# Designing a minibinder for a HIT family protein

The target was a HIT family protein from Candidatus Parcubacteria bacterium.

Target sequence: MNQNDNNKETHDQDNIEANCLFCKVLRSETPSTKVYEDDETLAFLNIFPHTRGHMLIIPKNHHENIYSTPVETWCRMNITAQKITIAMKNALSADGVNLLMNNESSAGQVIFHTHIHIIPRYNDFTEEKYTYAENETDELAKELKEVL

Starting binder, 64 residues: SPPMTPEARDELAREMIERAIPLWRKIMAKKRAAGGEITEEDVELGPDLIALALDQVAVMDPRR

Folding the sequences together gives this model.
């Protein structure tokens, strides 16, 4: 392995992570409301939620989509997704929960850091886009953490 | 129910972009109020928030 190849790969990876919004969230360089975190994954509230409680789950290591995500990382993300889904039932009284992943632009992916959407659904609400009140995200995260 | 039309999808995308701009301004205002200086990375947060907002369009199908 020559030195130029190593330097190029290191610079490319540094640029990707420096420019990735979710990597910035992981480094606490961008405001976020974190709900669950372990050694390999982070779950945080979507600031443009479909429904109240809409969450994003990301790996701590940067991978673009499911095709480049190591299987162990994929398994860890799904363990976290199950925990979050159960918390939505227990803390938010969700009547159902969607788990969605979009891979590549043709499927609607715009942030190229692997993420799972966890979207709680409520029978008595049909709102397509939810807007949080001031401080509501902090209170919501507190409720969710109590059952996690 | 039928899939969202291209026109409805475009309108949703426009609406999501419009939500991102005030959020970015609020974050910058908060940082200035705390005595912080606005960095190049803070300026780049605007496009990042627009991208995040657009990432939600595919999951906001009215039939969901």
């Amino acid at each position: 392995m020559n030195q130029n190849d190593n330097n190029k790969e290191t610079h490319d990876q540094d640029n990707i992570e420096a420019n990735c919004l979710f990597c910035k969230v992981l480094r606490s360089e961008t405001p976020s409301t974190k709900v669950y975190e372990d050694d390999e994954t982070l779950a945080f509230l979507n600031i443009f939620p479909h429904t109240r409680g809409h969450m994003l789950i990301i790996p701590k290591n940067h991978h673009e989509n499911i095709y480049s995500t190591p299987v162990e990382t994929w398994c860890r993300m799904n363990i976290t997704a199950q925990k979050i889904t159960i918390a939505m039932k227990n803390a938010l009284s969700a009547d159902g929960v969607n788990l969605l992943m979009n891979n590549e632009s043709s499927a609607g992916q715009v942030i190229f850091h692997t993420h799972i959407h966890i979207i709680p659904r409520y029978n008595d609400f049909t709102e397509e886009k939810y807007t949080y009140a001031e401080n509501e995200t902090d209170e919501l995260a507190k409720e969710l953490k109590e059952v996690l | 129910s039928p899939p969202m039309t291209p026109e409805a999808r475009d309108e949703l995308a426009r609406e999501m972009i419009e939500r991102a701009i005030p959020l970015w301004r609020k974050i910058m205002a908060k940082k200035r109020a705390a005595g912080g200086e606005i960095t190049e990375e803070d300026v780049e947060l605007g496009p990042d928030l627009i991208a995040l907002a657009l990432d939600q369009v595919a999951v906001m199908d009215p039939r969901r």

Every structure and outcome here came from computational prediction, and none was confirmed by experiment.

## R19M+L23M+E41Y+L45V

We begin with the starting binder as the template, meaning the best design so far. Its R19 touched target F48 and K129, L23 touched I47 and F48, E41 sat near the like-charged E29, and L45 grazed L21 and T30. Set against the template, this candidate was far inferior in predicted binding. It could not be placed reliably, leaving the cause open.

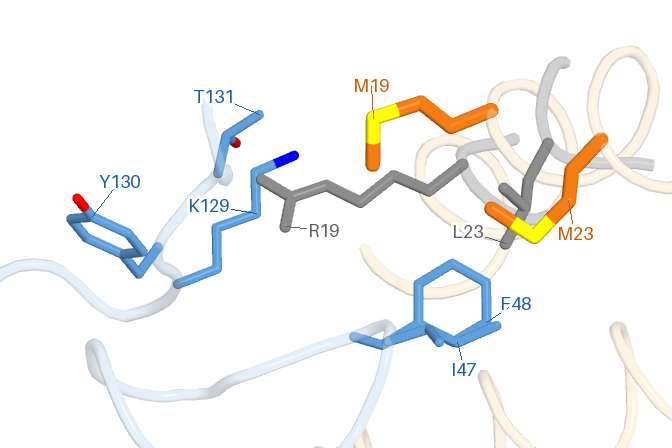
Binder changes R19M+L23M near target I47, F48 and K129, with old side chains gray, new ones orange and target residues blue. Throughout, dashed lines are the polar contacts of just the one model drawn; the text counts only contacts that most of the models share.

## E41L+V59M

In binder helix 2, E41 lay near target E29, while V59 nestled against L100, H117 and I119. Predicted affinity turned out far lower. No dependable complex emerged; methionine may have been too long for valine's niche, but neither change was tried alone.

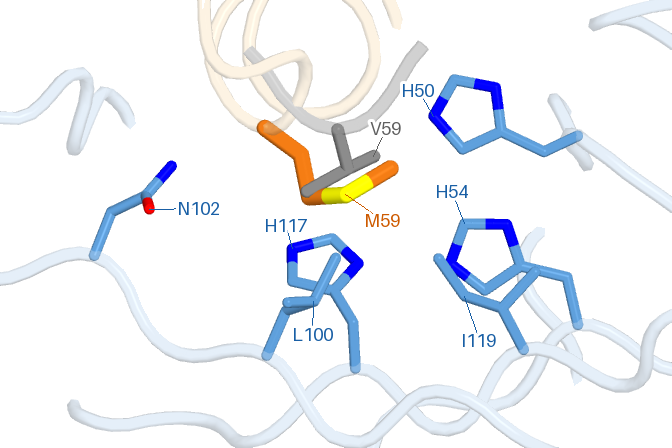
Binder change V59M beside target L100, H117 and I119.

## R19M+L52F

Binder R19 rested on target F48 and K129, and L52 on L21, F22, I47 and F48. The computed effect on binding was about neutral, so the template stayed. M19 kept only K129, while F52 additionally reached target N46 and L56. That largely hydrophobic patch apparently had room for a ring, although a gain and a loss could have cancelled.

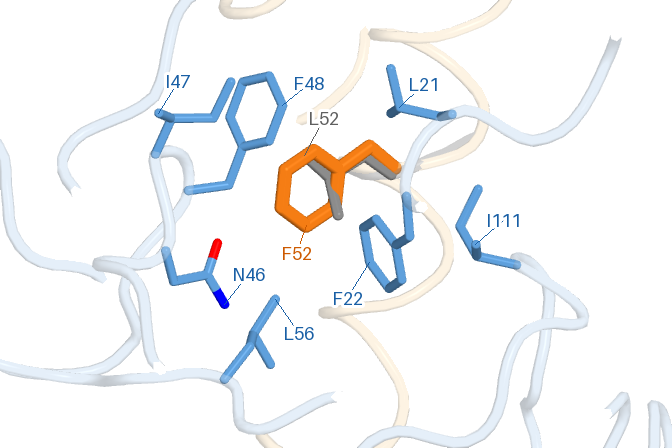
Binder change L52F among target L21, F22, I47 and F48.

## E15K+E41A+L49R+A51K

Binder E15 formed a salt bridge with target K129, and E41 neighbored E29. Binder L49 brushed target I47 and F48, as A51 did V110 and I111. What these changes did, basically, was sharply reduce predicted binding. The placement was uncertain, but positive charges beside a lysine and hydrophobic surfaces were plausibly unwelcome.

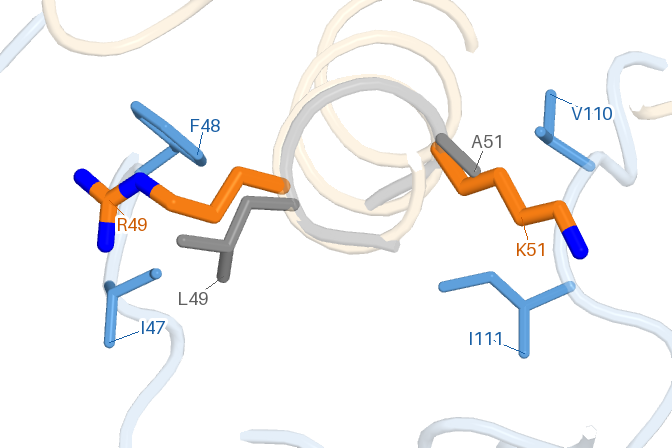
Binder changes L49R+A51K near target I47, F48, V110 and I111.

## D55S+A58G

Binder D55 hydrogen-bonded to target H115 and the backbone of V110 and I111, while A58 touched G108. Compared with the template, modelled binding was far weaker, with no trustworthy arrangement. Serine may have been too short for those bonds, and glycine may have loosened the helix.

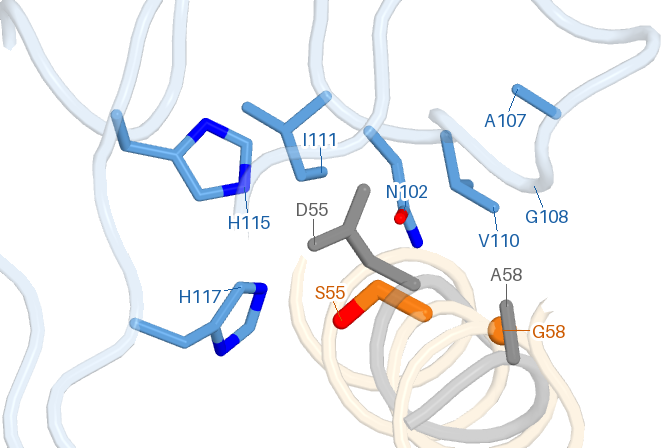
Binder changes D55S+A58G near target G108, V110, I111 and H115.

## E15V+L45N

Binder E15 paired with target K129, and L45 just reached L21 and T30. Expected affinity came out much lower. Without a credible complex, we can only suspect the missing charge pair, or the modest helix-forming tendency of valine and asparagine.

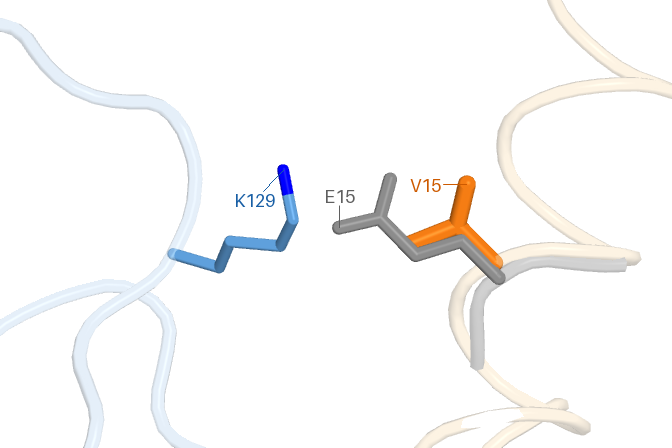
Binder change E15V beside target K129.

## L12Y+R19I+D55W+R64N

Binder L12 and R19 touched target K129, with R19 also on F48. Binder D55 bonded to target V110, I111 and H115, while the terminal R64 had no regular partner. The predicted effect on binding was strongly unfavorable. No reliable placement emerged; bulky tryptophan in a polar site was one suspect among four.

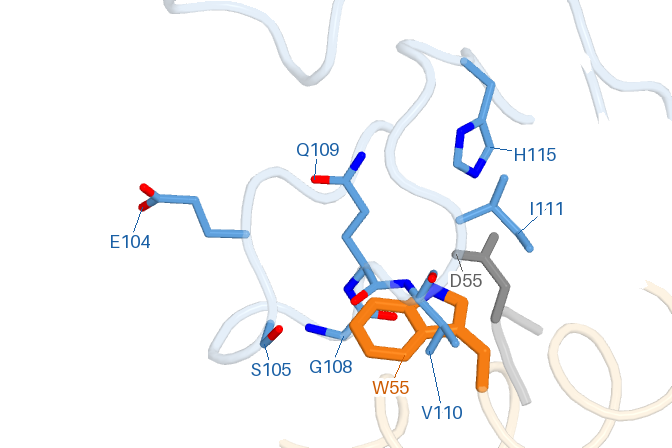
Binder change D55W, overlaid on the template's pose, near target V110, I111 and H115.

## A53K+A58K

Here two small helix 2 residues became lysines: A53, against target F48, and A58, against G108. In short, this cut predicted binding severely. The candidate could not be positioned with confidence, perhaps because long, charged side chains kept the helix from approaching closely.

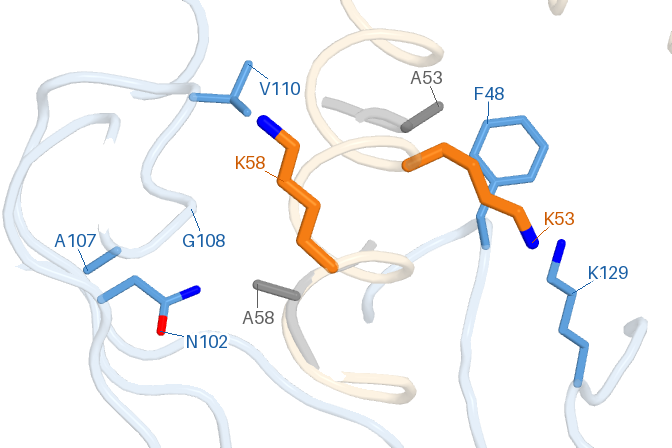
Binder changes A53K+A58K near target F48 and G108.

## P22R+I27R+A58N+R63P

Binder P22 and R63 had no lasting contacts, I27 grazed target P31, and A58 touched G108. Against the template, predicted binding proved superior, and this candidate became the template.

R27 hydrogen-bonded to target T30 and leaned on P31. N58 bonded to the backbone of target G108, and P63, in the binder's tail, covered A107 and G108. R22 found no partner, though removing proline may have steadied helix 1. These gains apparently outweighed a few lost contacts, including binder V59 with target I119, but no single change could take the credit.

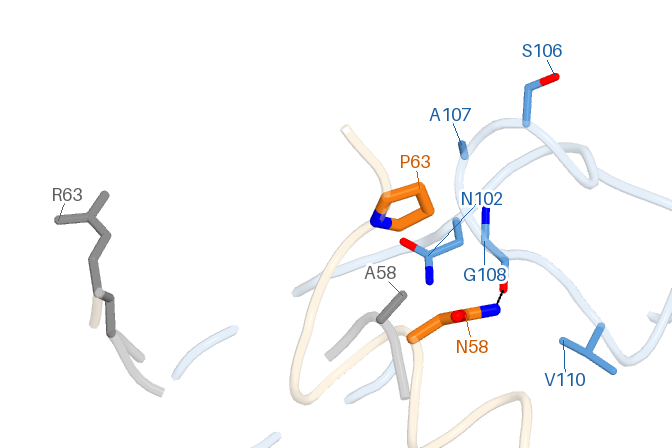
Binder changes A58N+R63P beside target A107 and G108.

## M4L+P47K

M4, in the binder's opening loop, skimmed target E128, while P47 in helix 2 had no steady partner. Computed affinity turned out higher, and both changes were carried forward. Neither new residue consistently touched the target, so contacts did not explain it. Replacing a helical proline may have stabilized the binder itself.

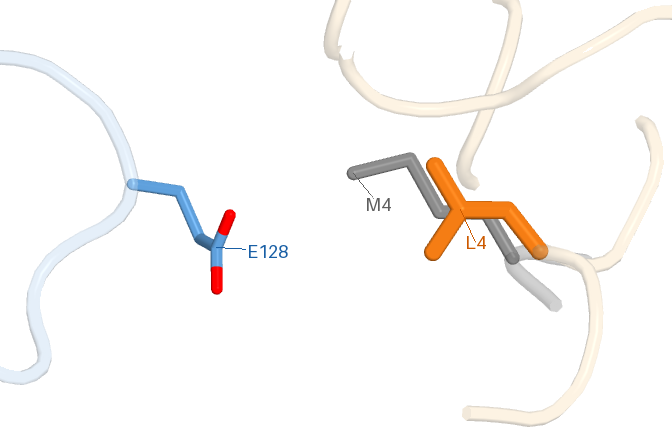
Binder change M4L near target E128.

## D48L+A51V+N58Y+P63R

Binder D48 touched target L21 and formed a salt bridge with K24, and A51 grazed V110 and I111. Binder N58 bonded to target G108, and P63 covered A107 and G108. The effect on modelled binding was highly unfavorable.

L48, V51 and Y58 all made packing contacts, and the Y58 backbone bonded to target N102. But the salt bridge and G108 bond vanished, R63 disengaged, and binder D55 lost its bond to target V110. Extra bulk seemingly could not replace those interactions.

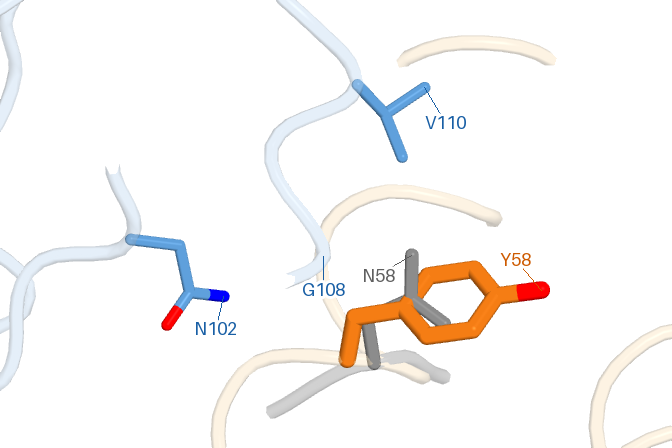
Binder change N58Y among target N102, G108 and V110.

## R32I+A33E

Neither of these helix 1 residues had a regular target partner. What the pair did, essentially, was leave predicted binding as it was, and it was not kept. Both positions stayed out of contact, probably explaining the tolerance, although binder L23 slipped off target F48.

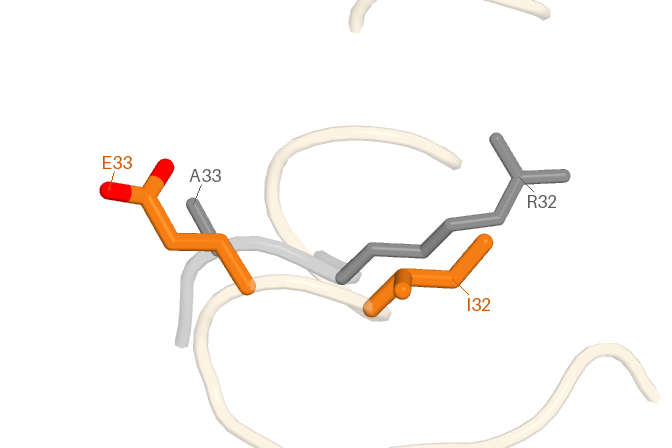
Binder changes R32I+A33E, with no target residue close enough to draw.

## D55R+Q56R

Binder D55 now hydrogen-bonded to target H115, H117 and the V110 backbone, while Q56 bonded to N46 and touched F48. Beside the template, this candidate was far poorer in predicted binding. It had no convincing placement; two long, positive side chains probably could not fit this polar network.

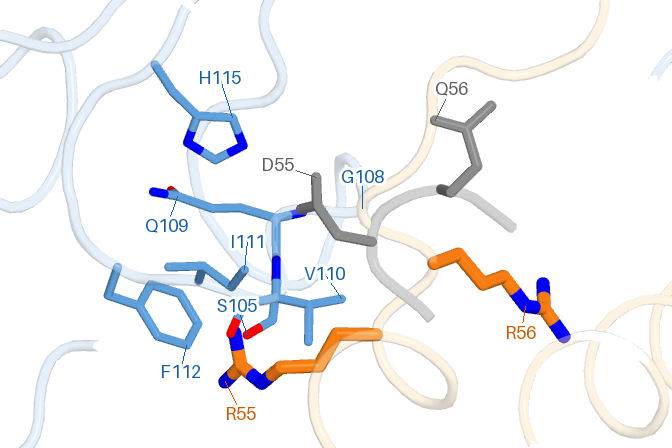
Binder changes D55R+Q56R, overlaid on the template's pose, near target V110, I111 and H115.

## L52Q+Q56N

Binder L52 sat among target L21, F22, I47, F48 and I111, and Q56 engaged N46 and F48. Predicted affinity turned out lower. Q52 lost F22, while N56 kept the N46 bond but exchanged packing against F48 for a bond to its backbone. Poorer hydrophobic coverage was a likely cause.

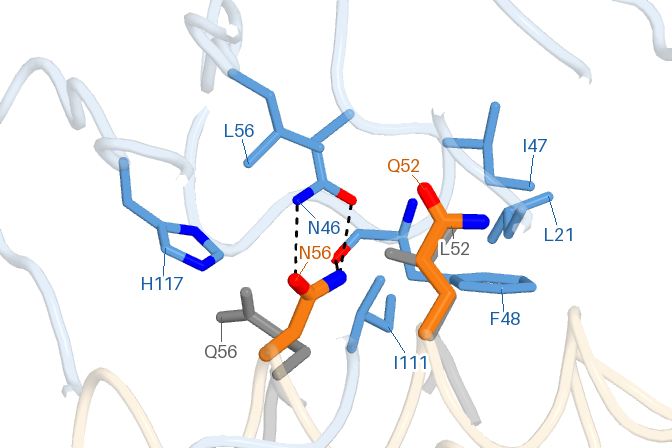
Binder changes L52Q+Q56N near target L21, N46, I47 and F48.

## E15K+M16D+L49I+L52A

Binder E15 paired with target K129, M16 touched F48 and K129, L49 brushed I47 and F48, and L52 filled the hydrophobic patch. The computed effect on binding was heavily unfavorable.

D16 took over the salt bridge that K15 lost, and I49 settled against target I47 and F48. However, A52 retained only I47, and binder Q56 lost N46 and F48. Emptying the patch probably contributed.

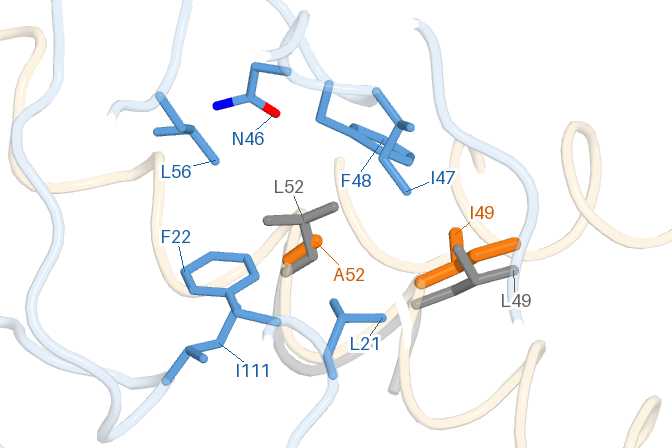
Binder changes L49I+L52A near target L21, F22, I47 and F48.

## V59N+P63Y

Binder V59 lay against target L100 and H117, and P63 against A107 and G108. Put simply, these changes reduced predicted binding. N59 gained hydrogen bonds to target H50 and H117, but Y63 found no stable partner, and binder N58 let go of G108. Releasing that loop may have cost more than the new bonds supplied.

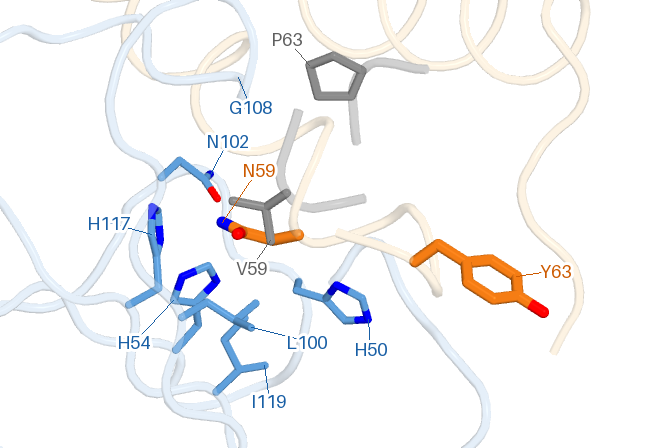
Binder changes V59N+P63Y near target H50, L100, G108 and H117.

## A13E+Q56L

Binder A13, in helix 1, had no consistent contact, while Q56 bonded to target N46 and touched F48. Set against the template, modelled binding was superior, so this candidate replaced it.

L56 gave up the hydrogen bond and lay across target F48, P49 and H50. Elsewhere, binder L12 and R19 engaged target K129, while D55 lost V110. Broader nonpolar packing seemed the likeliest reason, although E13, still without a partner, was never tested separately.

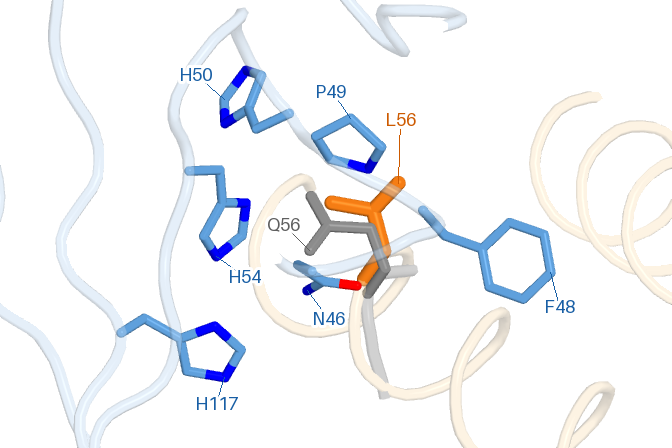
Binder change Q56L among target N46, F48, P49 and H50.

## E15Q+L23V

Binder E15 held its salt bridge to target K129, and L23 touched F48. Expected affinity came out essentially unchanged, and the template stayed. Q15 hydrogen-bonded to K129 and V23 still reached F48, suggesting that a neutral polar partner could stand in for the charge.

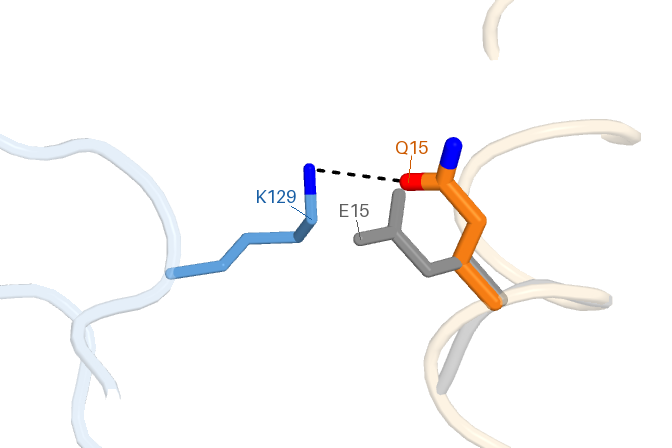
Binder change E15Q beside target K129.

## A53G+V59A

Binder A53 rested on target F48, and V59 on L100 and H117. What trimming both did was greatly reduce predicted binding. G53 scarcely reached F48, A59 lost L100, and binder K26 lost its salt bridge to target E134. Thinner packing and a more flexible helix were plausible causes.

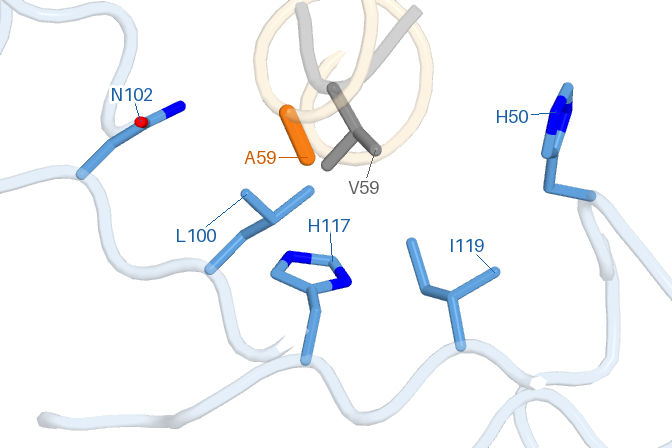
Binder change V59A near target L100 and H117.

## M4L+A13E+P22R+I27R+P47K+Q56L+A58N+R63P

The best design carried these eight changes. Its predicted binding was far better than the starting binder's, and its interface was modelled with confidence.

Final sequence: SPPLTPEARDELEREMIERAIRLWRKRMAKKRAAGGEITEEDVELGKDLIALALDLVNVMDPPR

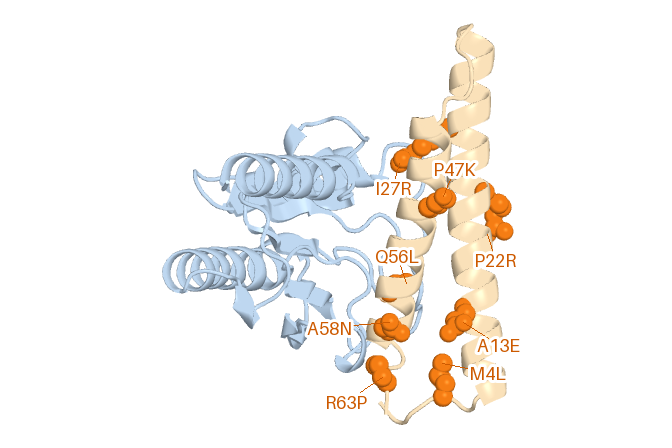
The final complex, with the target pale blue, the binder pale orange and side chains that differ from the start as orange spheres.

So what did this target want? The predictions favored a hydrophobic face on binder helix 2: leucine, or possibly phenylalanine, at 52 for the patch around target F22 and F48, small alanine at 53, leucine at 56, and valine at 59 against target L100 and H117. Binder M16, A20 and L23 helped enclose target F48.

Around that face, they favored binder D55 bonding to target H115 and H117, and N58 with P63 holding the target's G108 loop. Binder D48 and K26 paired with target K24 and E134, and either glutamate or glutamine at 15 served target K129. Replacing the binder's helical prolines at 22 and 47 also accompanied gains.

The predictions disfavored candidates that shrank binder positions 52, 53 or 59, replaced D55 or P63, or put positive charges on the hydrophobic face. Since changes always came in groups, each preference remained an inference.